Designing a minibinder against PAI 1

The target is protease synthase and sporulation negative regulatory protein PAI 1, from Clostridium.

Target sequence: MKVALKKCTLNDLFTLKELSIINYVDTYGQDNTPVNMAKYIDKSFSVEKLSREIINENSGVYFMYIDDMLGGYVKLNKYKAQKDIKNPRSMEIEKIYILKDYQGKDIVEEFIEQVIKVARNDSKEFIWLGICERNDREISFYERNGFKEIGKHSFKVGEKLETKFIMHKYIK

Starting minibinder sequence: MTEKENFAIFFARLLKFFGVENADEKGDKLAELADRVAAVVDTDEEKAKEILQEAEDYVKEVFPNSPEMVAFMNVVFKGYFKGL

The two are predicted to dock like this:
Amino acid sequence: MKVALKKCTLNDLFTLKELSIINYVDTYGQDNTPVNMAKYIDKSFSVEKLSREIINENSGVYFMYIDDMLGGYVKLNKYKAQKDIKNPRSMEIEKIYILKDYQGKDIVEEFIEQVIKVARNDSKEFIWLGICERNDREISFYERNGFKEIGKHSFKVGEKLETKFIMHKYIK
Amino acid sequence: MTEKENFAIFFARLLKFFGVENADEKGDKLAELADRVAAVVDTDEEKAKEILQEAEDYVKEVFPNSPEMVAFMNVVFKGYFKGL
């Protein structure tokens, strides 16, 4: 299998919107009503919002192709676009989505290597992401791939306190 | 891949997620309707709205017992054609 990243441009707006909706439905569709999903999609994946994300000079949205078939996407942030760490030598993986047809350990590992190449080409020394503390499987996966916990960020979702681990990997 | 082909794949995947039978054929129909709106949206707003109504009517046939799924699919479909 060959994994390649292609940077998303404004010509790809509808494709990004489609992938964003499918990712959202795959991730949350079992636990949300159609009304709530429609509200979220209308707000979060509007043409205006996605266009701003595509053109932001401190962000990059990349389509992931698996054997020349569109298999997912990633959103990478640098400098002030990073959410928790603002280190100029680091790059954030904000969103990662792989279509169910391609989900597997080997695909995600090859995808991480392609992201590392993008980060190295931009002279970054670290990549990082936040993972919900309850997602033990995902945490274990990234630990096996050389990521280490370096901090925590706690926030409220309604009345419930949630925590994410900030995990990073040195890539220089 | 053409924009119409992309619409068809997208709608088919979405319909399959919600357990709709014959999702590929129904996705092709929605893609045809989306392509027809796209062809006139910038030049004939009244015609675009007529085609959007055809799309909503078709979605009601796909989800005859769920007004909530019809509303959801309408948000998804209309999201390509802001301002209508």
């Amino acid at each position: 299998m060959k994994v390649a990243l292609k940077k998303c441009t404004l010509n790809d707006l509808f494709t990004l919107k489609e992938l964003s909706i499918i990712n959202y439905v795959d991730t949350y569709g079992q636990d949300n009503t159609p009304v709530n999903m429609a509200k979220y999609i209308d707000k979060s994946f509007s043409v205006e919002k996605l266009s701003r994300e595509i053109i932001n000079e401190n962000s990059g949205v990349y389509f992931m192709y698996i054997d020349d078939m569109l298999g997912g996407y990633v959103k990478l942030n640098k400098y002030k676009a990073q959410k928790d760490i603002k280190n100029p030598r680091s790059m954030e993986i904000e969103k990662i989505y792989i279509l169910k047809d391609y989900q597997g350990k080997d695909i995600v590992e090859e995808f991480i290597e392609q992201v590392i190449k993008v980060a190295r080409n931009d002279s970054k020394e670290f990549i990082w992401l936040g993972i919900c503390e309850r997602n033990d499987r995902e945490i274990s996966f990234y630990e096996r791939n050389g990521f280490k916990e370096i901090g925590k960020h706690s926030f409220k979702v309604g009345e419930k306190l949630e925590t994410k681990f900030i995990m990073h990997k040195y890539i220089k | 891949m053409t924009e119409k082909e992309n619409f068809a794949i997208f709608f088919a995947r979405l319909l399959k997620f919600f357990g709709v039978e014959n999702a590929d054929e129904k996705g092709d129909k929605l893609a045809e309707l989306a392509d027809r709106v796209a062809a006139v949206v910038d030049t004939d707003e009244e015609k675009a709205k007529e085609i959007l109504q055809e799309a909503e009517d078709y979605v009601k046939e796909v989800f005859p017992n769920s007004p909530e799924m019809v509303a959801f699919m309408n948000v998804v479909f209309k999201g390509y054609f802001k301002g209508l």

All structures and binding effects described here are computed predictions, not experimental measurements.

Does G79W weaken or strengthen the binder's grip on the target? It is predicted to weaken it. G79, in the binder's fourth helix, only grazes the target's K17 and V47, and with tryptophan there the complex cannot be modelled reliably. Glycine has no side chain, so there may be too little room for a large ring. The starting design remains the baseline, the best design so far, on which each mutant is built and judged.

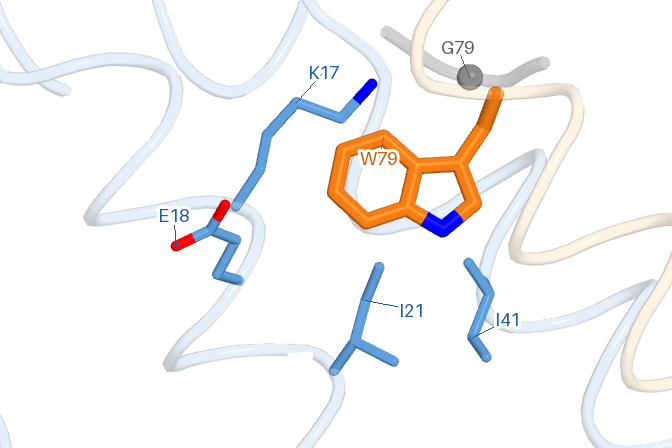
G79W beside target K17, E18, I21 and I41, with the old residue in gray, the new side chain in orange and the target's residues in blue. The close-ups each come from a single predicted structure, whose polar contacts are dashed; the description keeps to bonds found in a majority of the models.

Any binding penalty from F10R? Yes, a predicted penalty. F10, in the binder's first helix, lies against the target's E18, I21 and I22, whereas the mutant has no dependable placement. Arginine could in principle pair with the glutamate, but its charged tip probably suits the two isoleucines much less than an aromatic ring does.

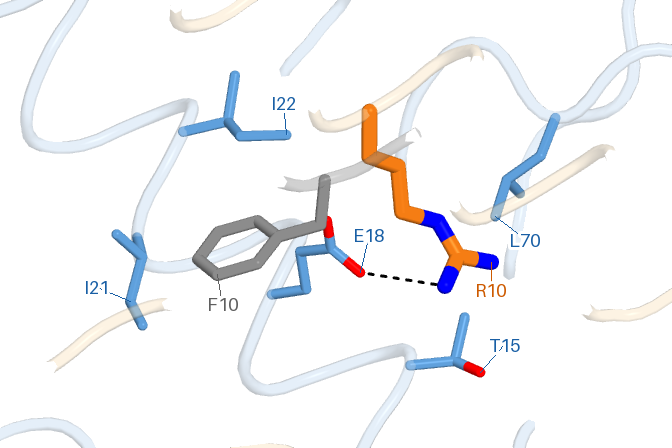
F10R with target T15, E18, I21 and I22.

Is the F72W mutant a weaker or stronger partner for the target? Weaker, by prediction. F72 reaches from the binder's fourth helix to the target's P34, M37, A38 and I41. With tryptophan the bound arrangement becomes uncertain, which suggests that this nonpolar patch fits phenylalanine too closely to accept a larger ring.

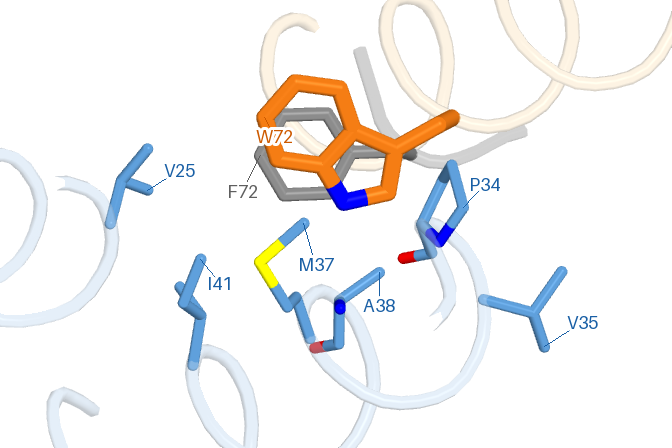
F72W among target P34, M37, A38 and I41.

Does E68D favour binding or disfavour it? The prediction favours it. In the binder's fourth helix, E68 touches the target's P34, while D68 touches V35 as well. Elsewhere, the binder's E3 and F7 lose contact with target F14. Aspartate keeps the negative charge on a shorter side chain, perhaps letting this part of the helix settle closer. E68D joins the baseline.

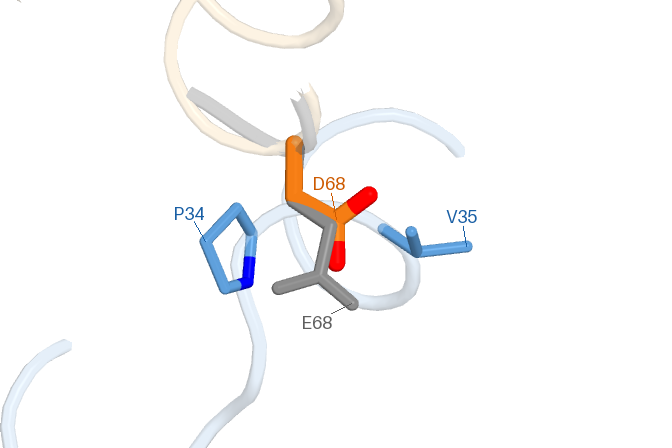
E68D next to target P34 and V35.

Does D68Y loosen or tighten the binder's hold? It loosens the predicted hold greatly. The aspartate rests against target P34 and V35, but the tyrosine mutant has no trustworthy docked structure. Together with the result for glutamate, this suggests that the position prefers a short side chain.

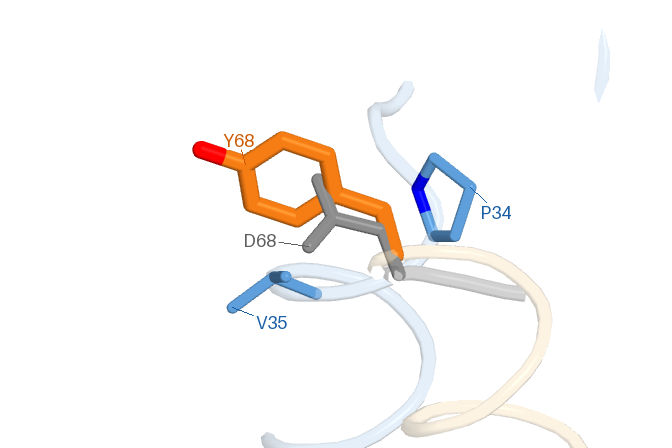
D68Y next to target P34 and V35.

Any cost to binding from V75L? Yes, a cost is predicted. V75, in the binder's fourth helix, meets the target's A38 and D42, and so does leucine. The contacts do not explain the difference, although compact valine may simply fit the space better.

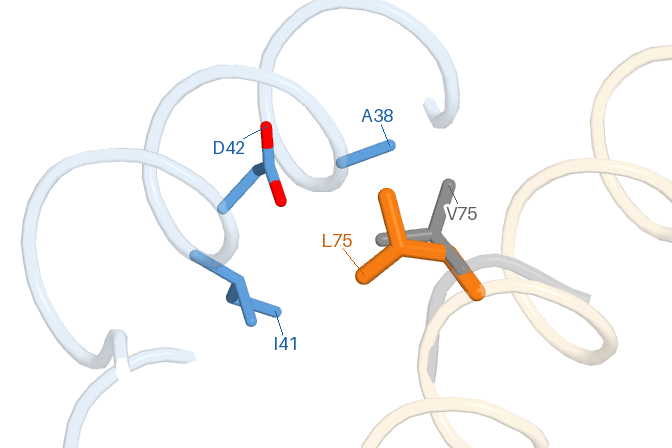
V75L with target A38, I41 and D42.

Does F18L make the binder a weaker or stronger partner? Weaker, as modelled. F18, in the binder's first helix, presses against the target's V25 and M37, while leucine only brushes V25. The binder's neighbouring F17 also shifts, leaving target V25, G29 and Q30 for D26 and K100. The ring at position 18 seems to provide reach and help keep its neighbour in place.

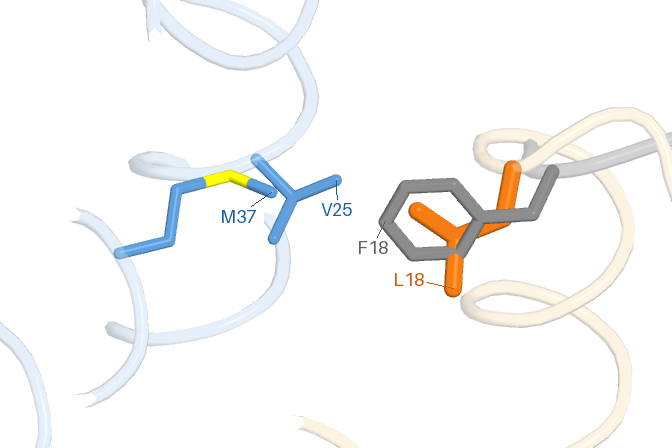
F18L facing target V25 and M37.

Does V75A help binding or hinder it? It is expected to hinder it severely. Valine contacts target A38 and D42, and with alanine the binder can no longer be placed with confidence. A lone methyl group probably leaves this space underfilled, so valine outperforms both a smaller and a larger side chain.

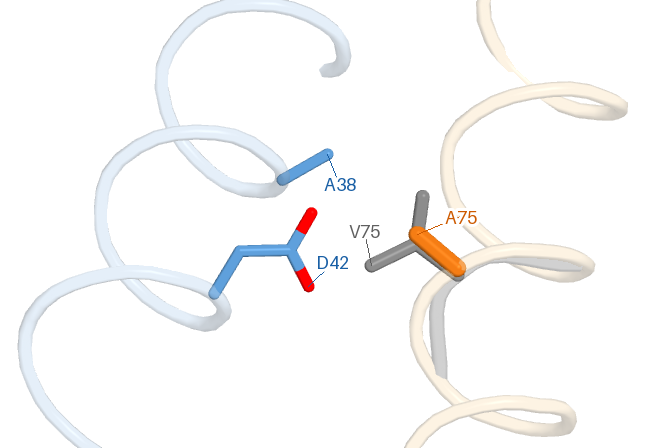
V75A with target A38 and D42.

Would L14Y weaken or strengthen the grip? It weakens the computed grip sharply. L14, in the binder's first helix, sits on the target's I22 and V25, and the mutant yields no reliable complex. Tyrosine's rigid ring and polar hydroxyl may be hard to accommodate against these aliphatic side chains.

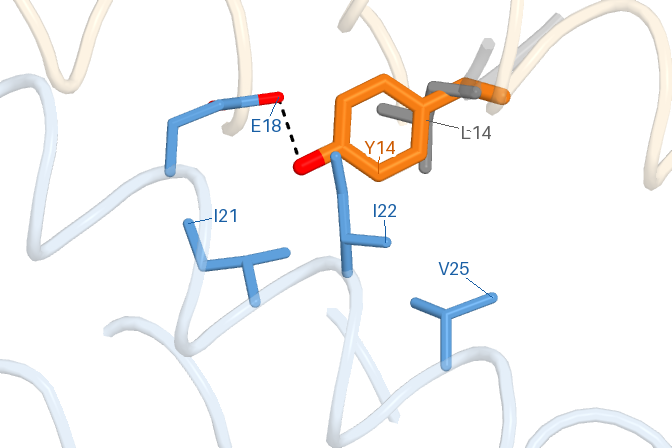
L14Y near target E18, I21, I22 and V25.

Any binding penalty from F18I? Yes, the prediction shows one. Isoleucine gives up phenylalanine's contacts with target V25 and M37 and makes no lasting ones of its own. The binder's F17 again moves, trading target G29 and Q30 for I22, D26 and K100. As with leucine, being hydrophobic appears insufficient without the length of the ring.

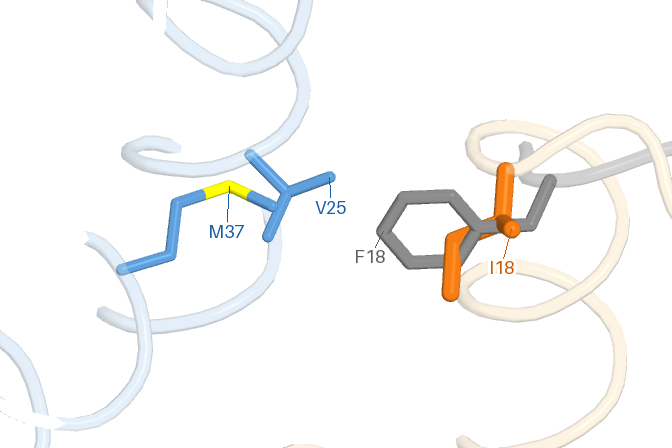
F18I facing target V25 and M37.

Is the K82P mutant a weaker or stronger partner? Much stronger, by prediction. K82, in a binder loop, forms a salt bridge with target E48 in the starting design but has no consistent contact in the current baseline. Proline settles against target V47, while the binder's L14 loses touch with target I22. Proline offers a nonpolar ring and restricts the backbone, and either property could help. K82P is carried forward with E68D.

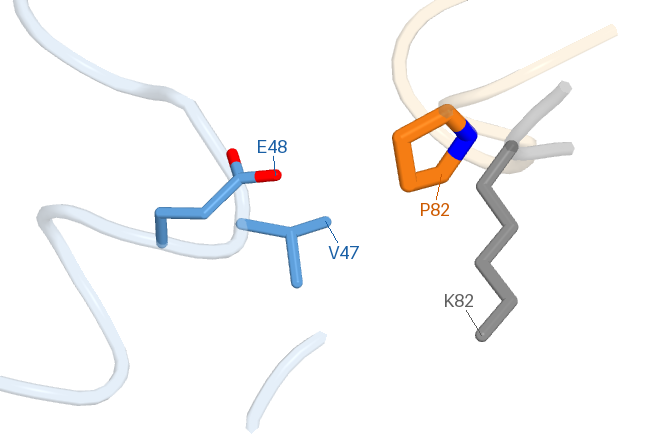
K82P beside target V47 and E48.

Does L14W favour binding or disfavour it? It strongly disfavours predicted binding. In this baseline leucine contacts target V25, and tryptophan leaves the binder's position unresolved. Both aromatic substitutions here fare badly, pointing to bulk as a likelier problem than tyrosine's hydroxyl alone.

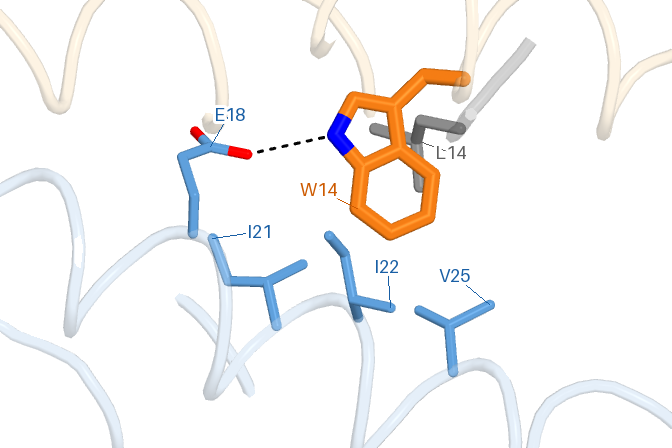
L14W near target E18, I21, I22 and V25.

Does R13K slacken or firm up the binder's hold? It is predicted to slacken it. R13, in the binder's first helix, forms a salt bridge with target D101 and leans on target L99. Lysine keeps the salt bridge but loses the leucine contact. Arginine's longer side chain and flat guanidinium group apparently contribute something beyond charge.

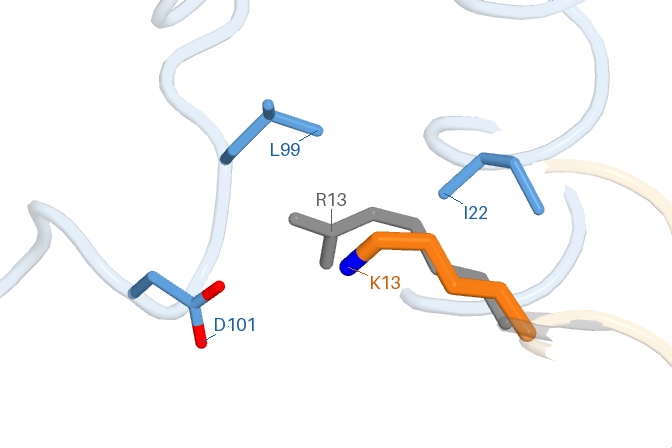
R13K with target I22, L99 and D101.

Any penalty from V75A now that the baseline carries P82? Yes, again a large predicted one. Alanine only skims target A38 and D42, where valine makes firm contact. This supports the idea of an underfilled space, for which the altered loop does not compensate.

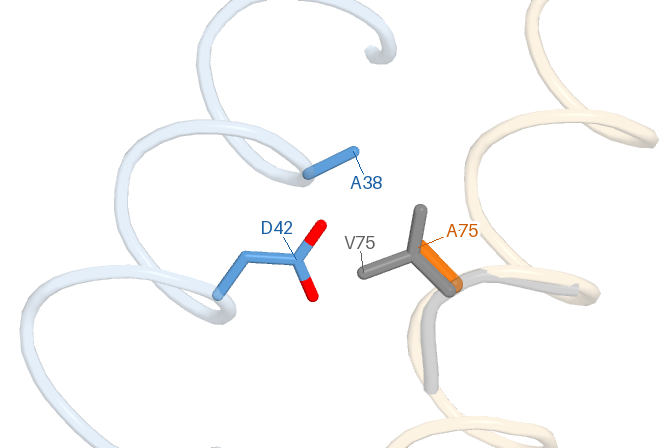
V75A alongside target A38 and D42.

Is the D57N mutant a weaker or stronger partner? Apparently neither, as predicted binding is about the same. Position 57 lies in the binder's third helix, and neither residue holds a contact with the target, which probably explains why removing the charge matters little. The baseline keeps D57.

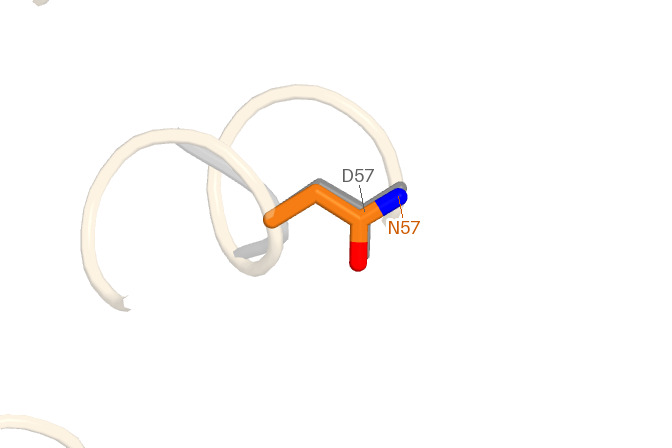
D57N, with no target residue close enough to be drawn.

Does P82I help binding or hinder it? It hinders it, as modelled. Isoleucine touches target V47 just as proline does, and the binder's L14 even regains target I22, so the contacts do not account for the loss. Proline's advantage may come from shaping the loop in a way that neither lysine nor isoleucine can.

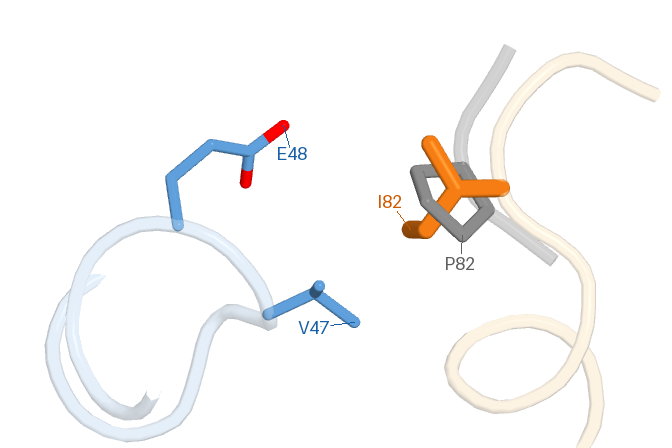
P82I beside target V47 and E48.

Does N6R weaken or strengthen the grip on the target? It strengthens the predicted grip greatly. N6, in the binder's first helix, hardly reaches the target's T15 and E18. Arginine lies against both and forms a salt bridge with E18, while the binder's L14 recovers its contact with target I22. Added length and a complementary charge plausibly explain the gain, and N6R enters the baseline.

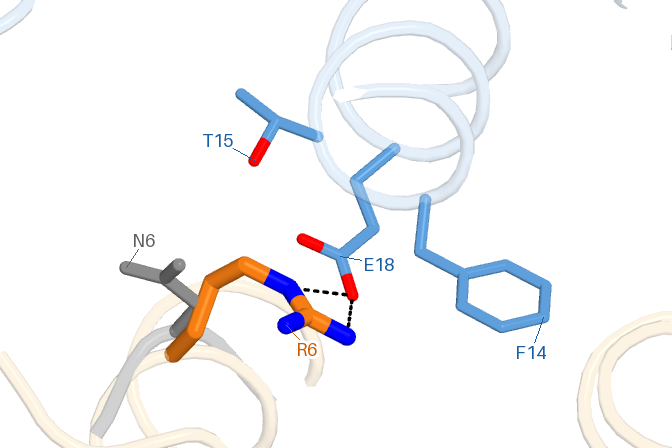
N6R with target F14, T15 and E18.

The best design overall combines N6R, E68D and K82P. It is predicted to bind far better than the start, and its interface is modelled with confidence.

Final sequence: MTEKERFAIFFARLLKFFGVENADEKGDKLAELADRVAAVVDTDEEKAKEILQEAEDYVKEVFPNSPDMVAFMNVVFKGYFPGL

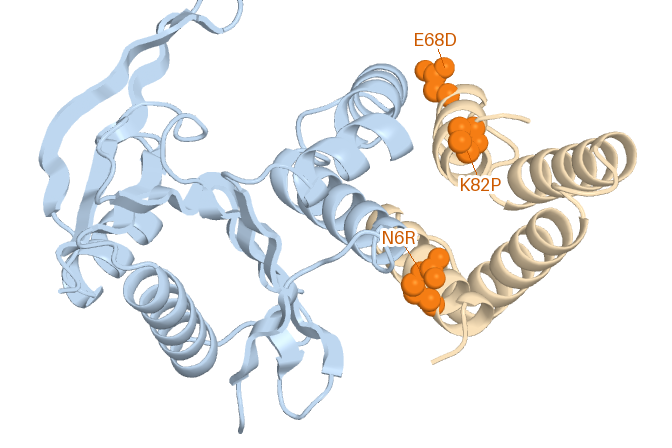
The whole final complex, with the target in pale blue, the binder in pale orange and the side chains that differ from the start as orange spheres.

Against this target, the predictions favour a closely fitted nonpolar surface built from the binder's first and fourth helices. In the first, that means phenylalanine at position 10 against target I21 and I22, leucine at 14 against target I22 and V25, and phenylalanine at 18 spanning target V25 and M37. In the fourth, it means phenylalanine at 72 on the target patch from P34 to I41, and valine at 75 against target A38 and D42. The binder's F17, M69 and Y80 also take part, the last hydrogen bonding to target E18, although no substitution tests them.

Around that surface, the predictions favour arginines at binder positions 6 and 13, pairing with target E18 and D101 respectively, a short aspartate at 68 beside target P34 and V35, and proline at 82 against target V47. They argue against bulky aromatics at binder positions 14, 68 and 79, a larger ring at 72, arginine at 10, smaller aliphatic residues at 18, and either shrinking or enlarging the valine at 75.